# Mutating a minibinder against heat shock protein 70

Heat shock protein 70 is an ATP-dependent chaperone that helps other proteins fold. The target here was a sequence drawn from a eukaryotic form, and its site was a set of largely hydrophobic strands bordered by loops and a short helical stretch.

Target sequence: PTKGEGPAIGIDLGTTYSCVGVWQHDRVEIIANDQGNRTTPSYVAFTDSERLIGDAAKNQVAMNPINTVFDARVVDPSLVARFLLG

Starting 92-residue minibinder: LSVESKQSPPYPGGYLNAEYIVRMGERILPVFINSSTPVESKLELLDKLYIAELLLKRAIKYFERLGDKEVVEALKEVLRRVKELAEEVERQ

In silico complex, binder last:
């Protein structure tokens, strides 16, 4: 049984949340992160020193609103452009 | 290990639809990466590619826990391809 029913992987990049699923044995399982969350916020954030993605980016906004980098799709795109474009 | 990919450039105004078919000897691992919204800019495309990288890493950990080394290596190759695409987009 090493043939025939291999898994398939699907990544869904949604506007607010994204997820990854596994199709096998005629069913789909959505893969949870280390915190048990089956969805990932569709956030990318930039700090002075690093790029944060998903839960880390969303948590940065919630924890430190004054010092928070913004999601390019929700807030000021010029802030994201400074980090990506140079 | 060999990889076949089918993807269309979504930019500008298209949807990201990527399909990687990885052959692992007699096994095949299809990987689909799709967006539900059109990609209107370079920054939106990069955002989606970065999130795809994170989710691929999550899938790798899932199969590492299951002990399926063939699928793990296949997913790492897809991750490499997605990272390369992101780097190419960054240069545009």
């Amino acid at each position: 049984p090493t043939k025939g029913e291999g898994p398939a992987i699907g990544i869904d990049l949604g506007t607010t949340y994204s997820c990854v699923g596994v199709w096998q044995h005629d069913r789909v399982e959505i893969i949870a992160n280390d915190q048990g969350n089956r969805t990932t916020p569709s956030y990318v954030a930039f700090t002075d020193s690093e790029r944060l993605i998903g839960d880390a980016a969303k948590n940065q906004v919630a924890m430190n609103p004054i010092n928070t980098v913004f999601d390019a799709r929700v807030v000021d795109p010029s802030l994201v452009a400074r980090f990506l474009l140079g | 290990l060999s990889v076949e990919s089918k993807q269309s450039p979504p930019y500008p105004g298209g949807y990201l639809n990527a399909e990687y078919i990885v052959r692992m000897g007699e096994r095949i691992l299809p990987v689909f990466i799709n967006s539900s919204t059109p990609v209107e800019s370079k920054l939106e495309l990069l955002d989606k590619l970065y999130i795809a990288e994170l989710l691929l890493k999550r899938a790798i950990k899932y199969f590492e826990r299951l002990g399926d080394k063939e699928v793990v290596e296949a997913l790492k190759e897809v991750l490499r391809r997605v990272k390369e695409l992101a780097e190419e987009v960054e240069r545009q």

The binder's third strand paired with the target backbone at I9, I11 and L13. Its first helix lay across the neighboring surface, which included target V20, V22, V44 and I53.

All structures and binding effects below were computed, and none was tested at the bench. A script chose the mutations and applied each set to the current lead, the best design up to that point.

## Candidate 1: K42→L/L56→V

K42→L/L56→V showed essentially no change in predicted affinity. Binder K42 had grazed target L85, whereas the leucine rested on target L79. The shorter valine at 56 kept only a faint contact with target I11. The binder shifted and picked up target A72 and F83, so gains and losses may have canceled. The starting design remained the lead.

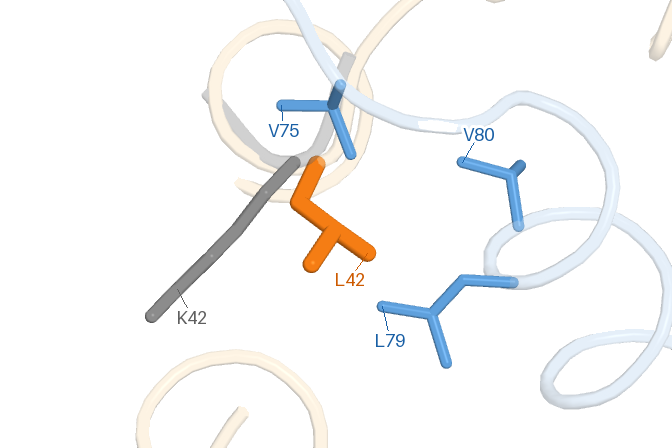
K42→L near target V75, L79 and V80 (blue), with the old side chain gray, the new one orange and the old binder laid onto the new pose. Dashes in these pictures mark polar contacts in a single prediction; a bond that most other predictions lack is treated as absent in the text.

## Candidate 2: E44→D/D47→Y

With E44→D/D47→Y, modeled engagement improved over the current lead. In the first helix, binder D47 had touched only target V44. The tyrosine spread across target S42, Y43, V44, V69 and F70 and hydrogen-bonded to the S42 backbone. Binder position 44, previously without a stable partner, now brushed target A72. Removing a carboxylate from a mostly nonpolar patch plausibly helped, although neither mutation was tested alone. Both were carried forward.

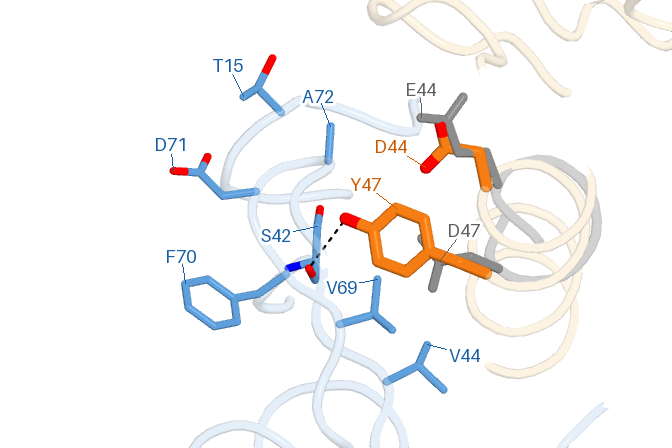
D47→Y and E44→D beside target S42, V44, V69, F70 and A72.

## Candidate 3: F32→Q/D44→E/V71→L

F32→Q/D44→E/V71→L left the design a weaker predicted binder. Glutamine at 32 preserved the backbone hydrogen bonds to target I9 and I11, glutamate at 44 leaned more firmly on target A72, and leucine at 71 still met target P7. Elsewhere, binder Y50 lost target V44. These modest changes did not clearly explain the decline, and the lead stood.

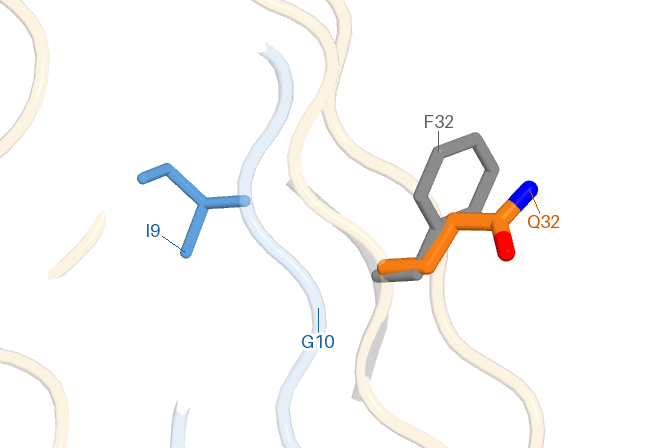
F32→Q next to target I9 and G10.

## Candidate 4: F32→V/N34→L/L55→I

F32→V/N34→L/L55→I was expected to weaken the complex greatly. In the lead, binder F32 and N34 paired with the target strand, while L55 sat among target I11, S18, C19 and V20. The candidate could not be placed reliably, so its contacts were unknown. Isoleucine branches closer to the backbone than leucine and may have fitted poorly, but the strand mutations could also have contributed.

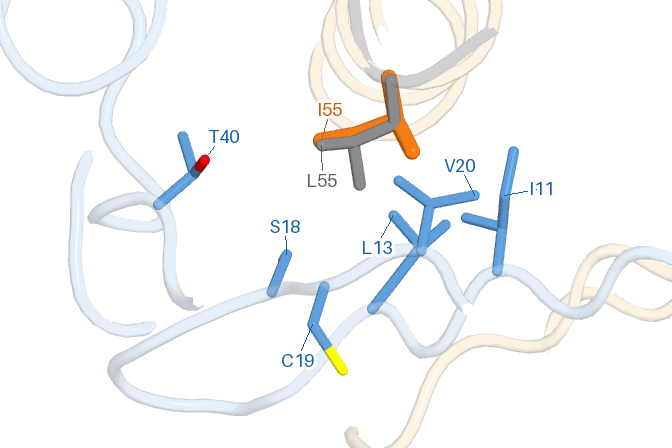
L55→I, laid onto the earlier pose, among target I11, S18, C19 and V20.

## Candidate 5: N34→H/Y47→K

Following N34→H/Y47→K, the target was predicted to be bound about as well as by the current lead, which stayed. Histidine at 34 retained the pairing with target I11 and L13, which used main-chain atoms. Lysine at 47 gave up target S42 and Y43, but lay against V44 and V69 and hydrogen-bonded to the F70 backbone. Its long hydrocarbon stem probably replaced part of the ring's surface.

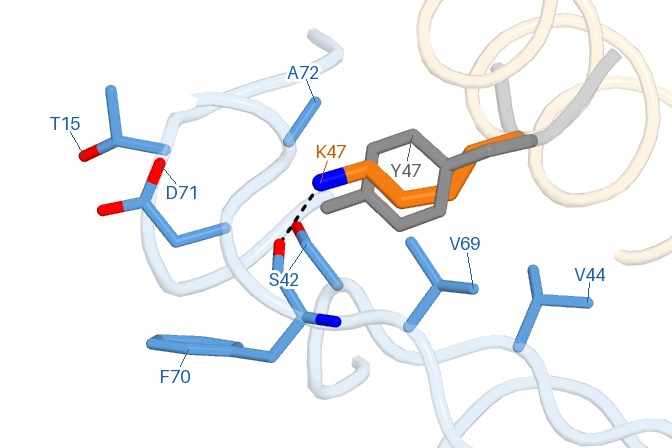
Y47→K with target S42, V44, V69 and F70.

## Candidate 6: I33→W/A52→L

I33→W/A52→L gave no appreciable change in computed affinity and was not kept. Binder I33 had contacted target I11 and L13, and A52 had skimmed both. The larger replacements each settled on I11 alone. Binder F32 gained target I9 and G10, and binder S36 gained target G14, but binder K48 lost target L13. The added bulk seemed only to redistribute the packing.

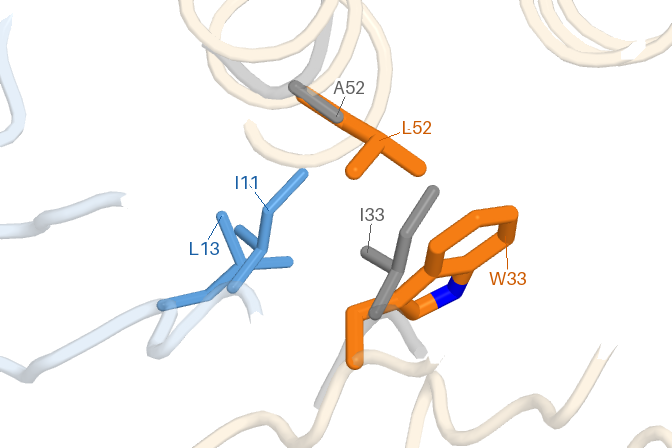
I33→W and A52→L beside target I11 and L13.

## Candidate 7: N34→L/F63→I

With N34→L/F63→I, modeled engagement fell below that of the current lead. Position 34 again kept its strand pairing. Binder F63 had bridged target P7, I9 and V22, whereas isoleucine found no lasting contact. Binder Y62 also lost its hydrogen bond to target E29, although binder L75 gained target I9. Losing the ring's reach was the likelier cause.

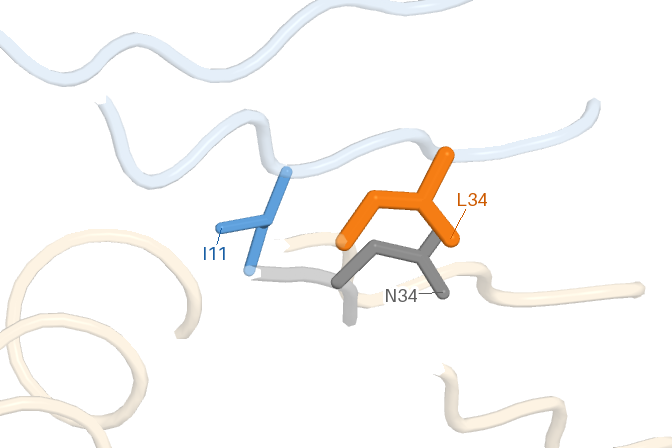
N34→L next to target I11.

## Candidate 8: Y50→A/L55→T/R65→N

Y50→A/L55→T/R65→N made the design a far weaker predicted binder, with no dependable placement on the target. Binder Y50 had covered target V44, F46, R51, I53 and L84, L55 had occupied the pocket by target I11 and V20, and R65 had lacked a stable partner. Cutting a ring to a methyl group while adding a hydroxyl to that pocket probably removed much of the helix's hydrophobic grip.

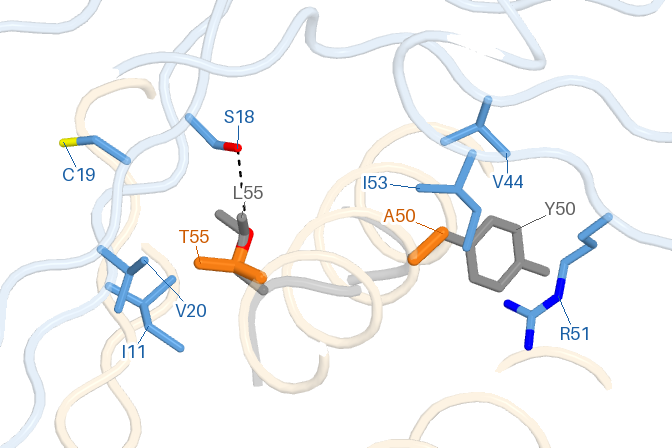
L55→T and Y50→A with target I11, V20, V44, R51 and I53.

## Candidate 9: Y47→V/Y50→W

Y47→V/Y50→W was expected to leave the complex about as stable as before, so the lead held. Valine at 47 retained only target V44 from the tyrosine's broad footprint. Tryptophan at 50 kept target V44, F46, R51 and I53, but not L84. The binder also gained contacts with target K3, A72 and R73 while losing others. A ring at 47 was evidently dispensable in this setting.

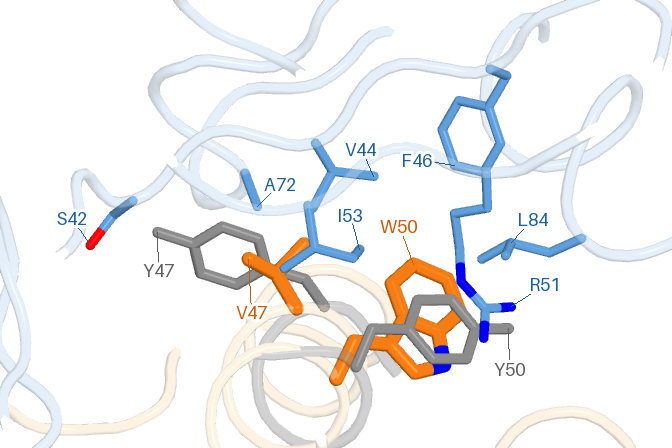
Y50→W and Y47→V near target S42, V44, F46, R51 and I53.

## Candidate 10: I28→L/K48→F

After I28→L/K48→F, predicted binding roughly matched that of the current lead, and neither mutation was adopted. Binder I28 had grazed target G6 and P7, and the leucine grazed just P7. Phenylalanine at 48 rested on target L13 as the lysine had. The lysine's stem may already have supplied the nonpolar surface this contact could use.

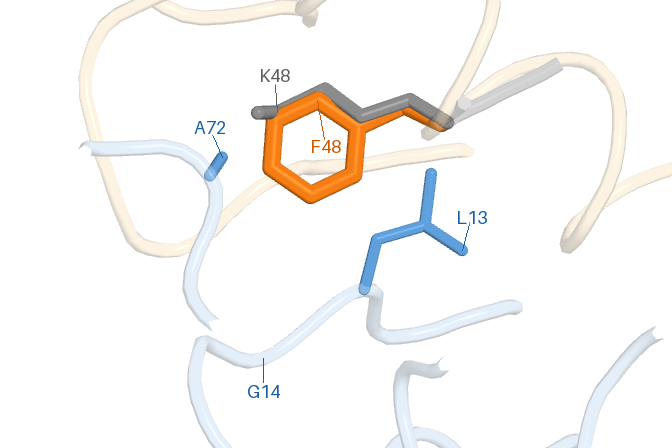
K48→F beside target L13, G14 and A72.

## Candidate 11: S36→N/I51→N

S36→N/I51→N brought a large loss in predicted affinity, and no trustworthy bound arrangement emerged. Binder S36, in the loop after the pairing strand, had hydrogen-bonded to the backbone of target L13. Binder I51 had nestled among target L13, S42, V44 and I53. Burying an amide without hydrogen-bond partners is costly, which made position 51 a plausible cause, though the loop mutation could have shared the blame.

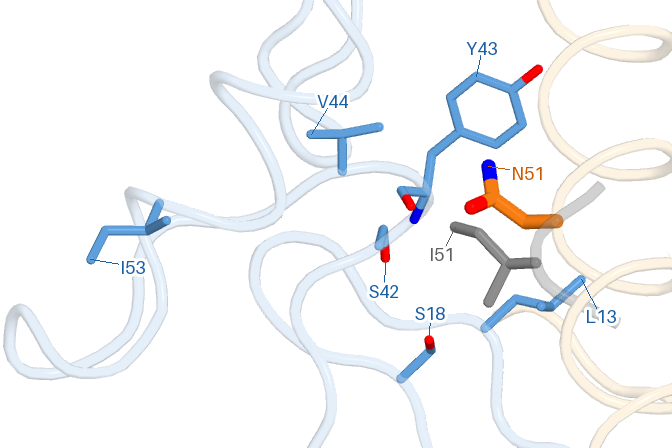
I51→N among target L13, S42, V44 and I53.

## Candidate 12: L46→Y/I51→V

With L46→Y/I51→V, modeled engagement dropped far below that of the current lead. Binder L46 had touched target L84, but the tyrosine had no consistent partner. Valine at 51 held target L13 while losing S42, V44 and I53. Binder I33, Y47 and Y50 also shed contacts, suggesting that the pair loosened packing well beyond the mutated sites.

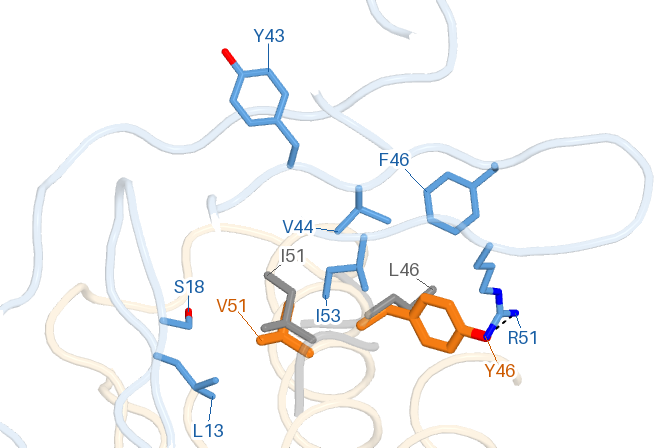
I51→V and L46→Y with target L13, V44, F46 and I53.

## Candidate 13: D44→Y/F63→N

D44→Y/F63→N left a much weaker binder in the predictions. Tyrosine at 44 pressed on target A72, which the aspartate had only brushed. Asparagine at 63 traded packing against target P7, I9 and V22 for a hydrogen bond to target Q24. The binder moved, and despite some new contacts, its L29 and P30 came away from target P7, A8 and I9. The phenyl ring may have helped secure that end of the strand pairing.

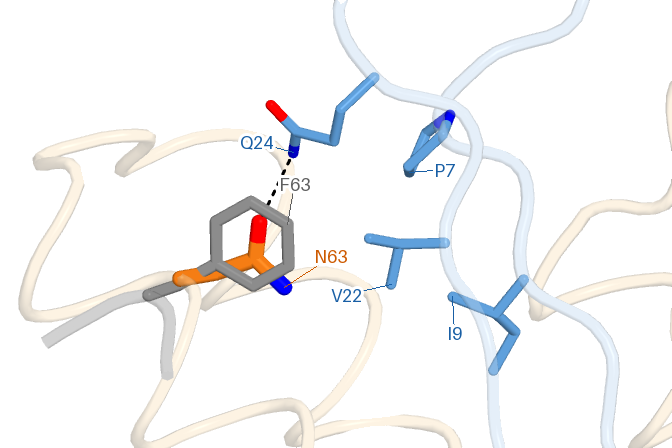
F63→N near target P7, I9, V22 and Q24.

## Candidate 14: Y50→Q/L55→Y

Y50→Q/L55→Y was expected to destabilize the complex severely. The modeled position was too uncertain to reveal new contacts. Glutamine at 50 removed the aromatic cover over target V44, F46 and I53, while tyrosine at 55 may have been too large for the leucine's place between target I11 and V20. Either could have accounted for the loss.

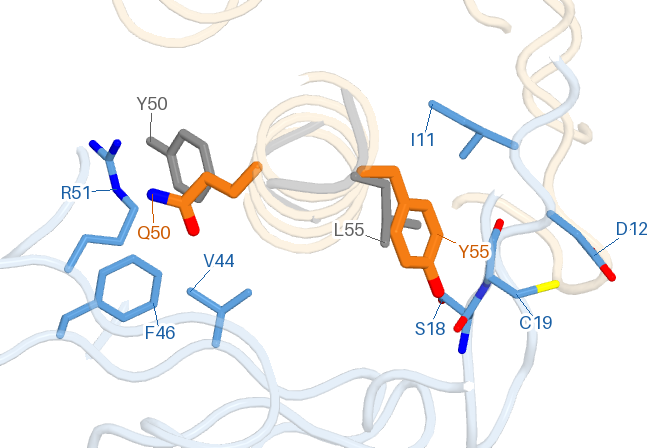
L55→Y and Y50→Q, laid onto the earlier pose, with target I11, S18, C19, V44, F46 and R51.

## Candidate 15: F32→M/A59→R/L75→M

Following F32→M/A59→R/L75→M, the target was predicted to be bound far worse than by the current lead, with no convincing docked structure. Binder F32 had paired with target I9 and I11, A59 had lightly touched target V20 and I31, and L75, in the second helix, had skimmed target I9. A long, charged arginine might not have fitted the alanine's nonpolar niche, but this remained conjecture.

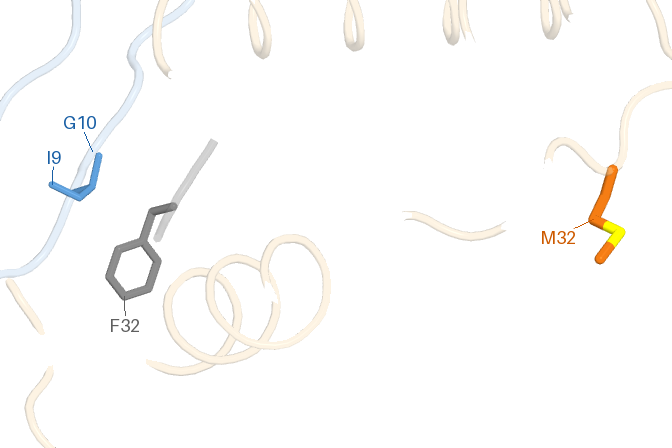
F32→M, laid onto the earlier pose, beside target I9 and G10.

## Candidate 16: L55→V/F63→L

L55→V/F63→L registered a loss in computed affinity. Valine at 55 kept target I11 and V20 but no longer reached S18 or C19. Leucine at 63 lost target P7 and V22 and scarcely met I9, and the hydrogen bond from binder Y62 to target E29 disappeared. Both replacements were hydrophobic, so size and shape apparently mattered too.

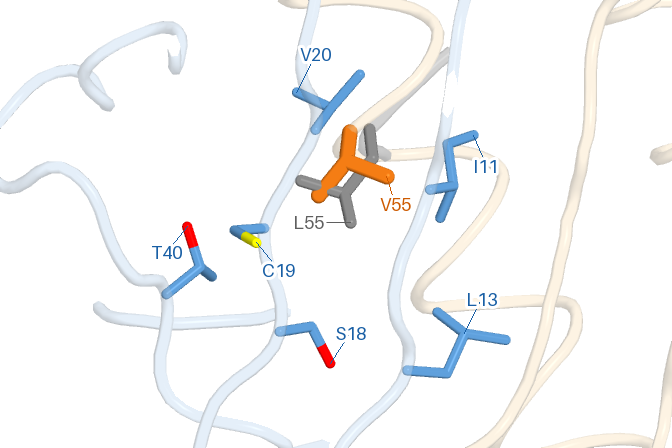
L55→V among target I11, S18, C19 and V20.

## Candidate 17: Y47→S/L55→S

With Y47→S/L55→S, predicted engagement was reduced relative to the current lead. Of the broad contacts at these positions, serine at 47 kept only target V44 and serine at 55 only target I11. The binder shifted, its L43 losing target V80 and its Y50 losing target V44. The small polar side chains probably left hydrophobic surface poorly covered.

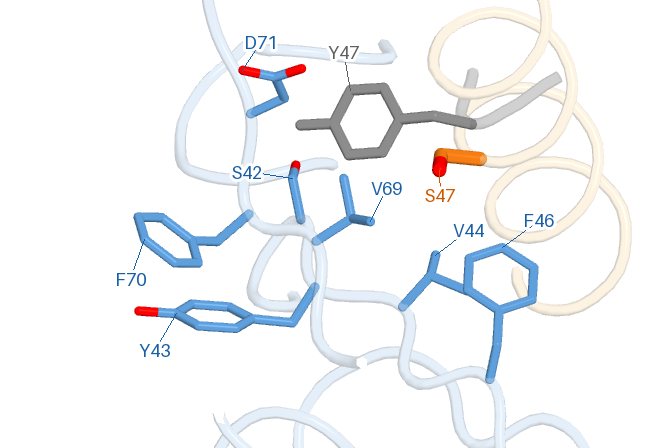
Y47→S with target S42, Y43, V44, V69 and F70.

## Candidate 18: E26→K/I33→L/Y47→V

E26→K/I33→L/Y47→V made the design a stronger predicted binder. Binder loop position 26 had no persistent target contact with either charge. Leucine at 33 kept target I11 but not L13 in this model, and valine at 47 held target V44 and V69 while giving up the tyrosine's other interactions. The thinner contacts did not explain the gain, and Y47→V had earlier appeared in a neutral candidate, so no single mutation could be credited. All three entered the lead.

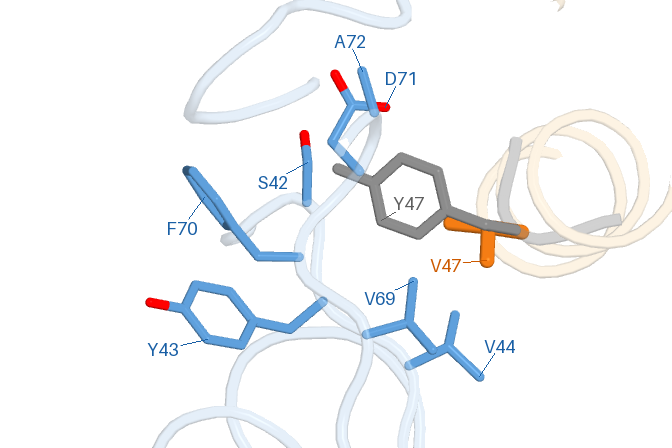
Y47→V near target S42, V44, V69 and F70.

## Candidate 19: L54→W/R58→Q

L54→W/R58→Q was expected to strengthen the complex. Binder L54 had touched only target I53, whereas tryptophan also extended over target N33, D34 and T40. Glutamine at 58 kept target N33, released I31, and exchanged a hydrogen bond with T40 for one with the D34 backbone. Binder E53 replaced E90 as the salt-bridge partner of target R51, and binder Y50 lost target I53. The shorter glutamine may have made room for the broad indole against these loops. Both mutations were kept.

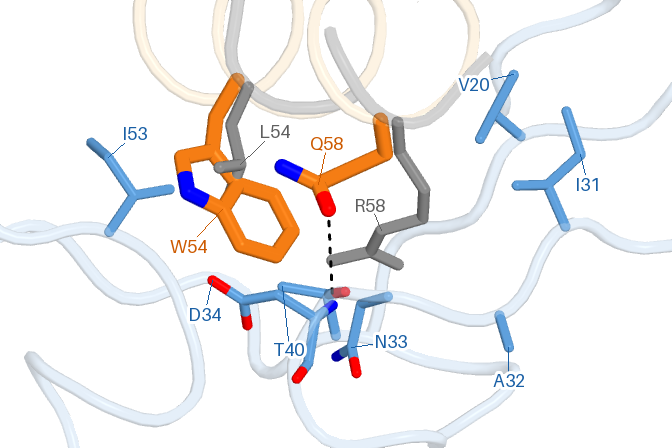
R58→Q and L54→W with target I31, N33, D34, T40 and I53.

## The final design

Candidate 19 was the best overall, with far better predicted binding than the start. It carried E26→K/I33→L/E44→D/D47→V/L54→W/R58→Q, having reached valine at 47 by way of tyrosine.

Final sequence: LSVESKQSPPYPGGYLNAEYIVRMGKRILPVFLNSSTPVESKLDLLVKLYIAEWLLKQAIKYFERLGDKEVVEALKEVLRRVKELAEEVERQ

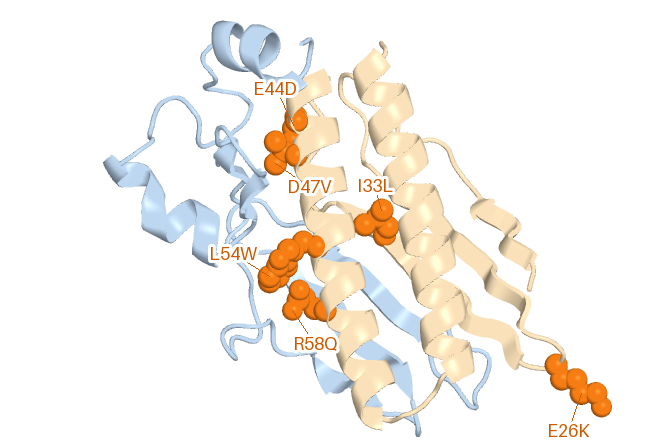
The final complex, with the target pale blue, the binder pale orange and side chains that differ from the start as orange spheres.

## What this target wants from a binder

Because mutations always came in groups, preferences at single positions were inferences. The predictions favored a binder strand, spanning positions 30 to 34, paired with the backbone of target I9, I11 and L13. Nonpolar side chains at binder 31 and 33 covered those same residues, and histidine was tolerated at 34.

On the adjoining helix, they favored an aromatic ring at 50 over target V44 and F46, isoleucine at 51 against target L13 and V44, leucine at 55 between target I11 and V20, and phenylalanine at 63 across target P7, I9 and V22. Binder position 47 was more permissive, accepting tyrosine, lysine or valine, each offering nonpolar surface to target V44. Tryptophan at 54 together with glutamine at 58 suited the target loops around N33, D34 and T40.

The predictions argued against small or polar replacements at binder 50, 51, 55 and 63, and possibly against a bulky charged residue at 59. Even conservative swaps called for caution, since every candidate that altered binder I51, L55 or F63 was predicted to bind more weakly.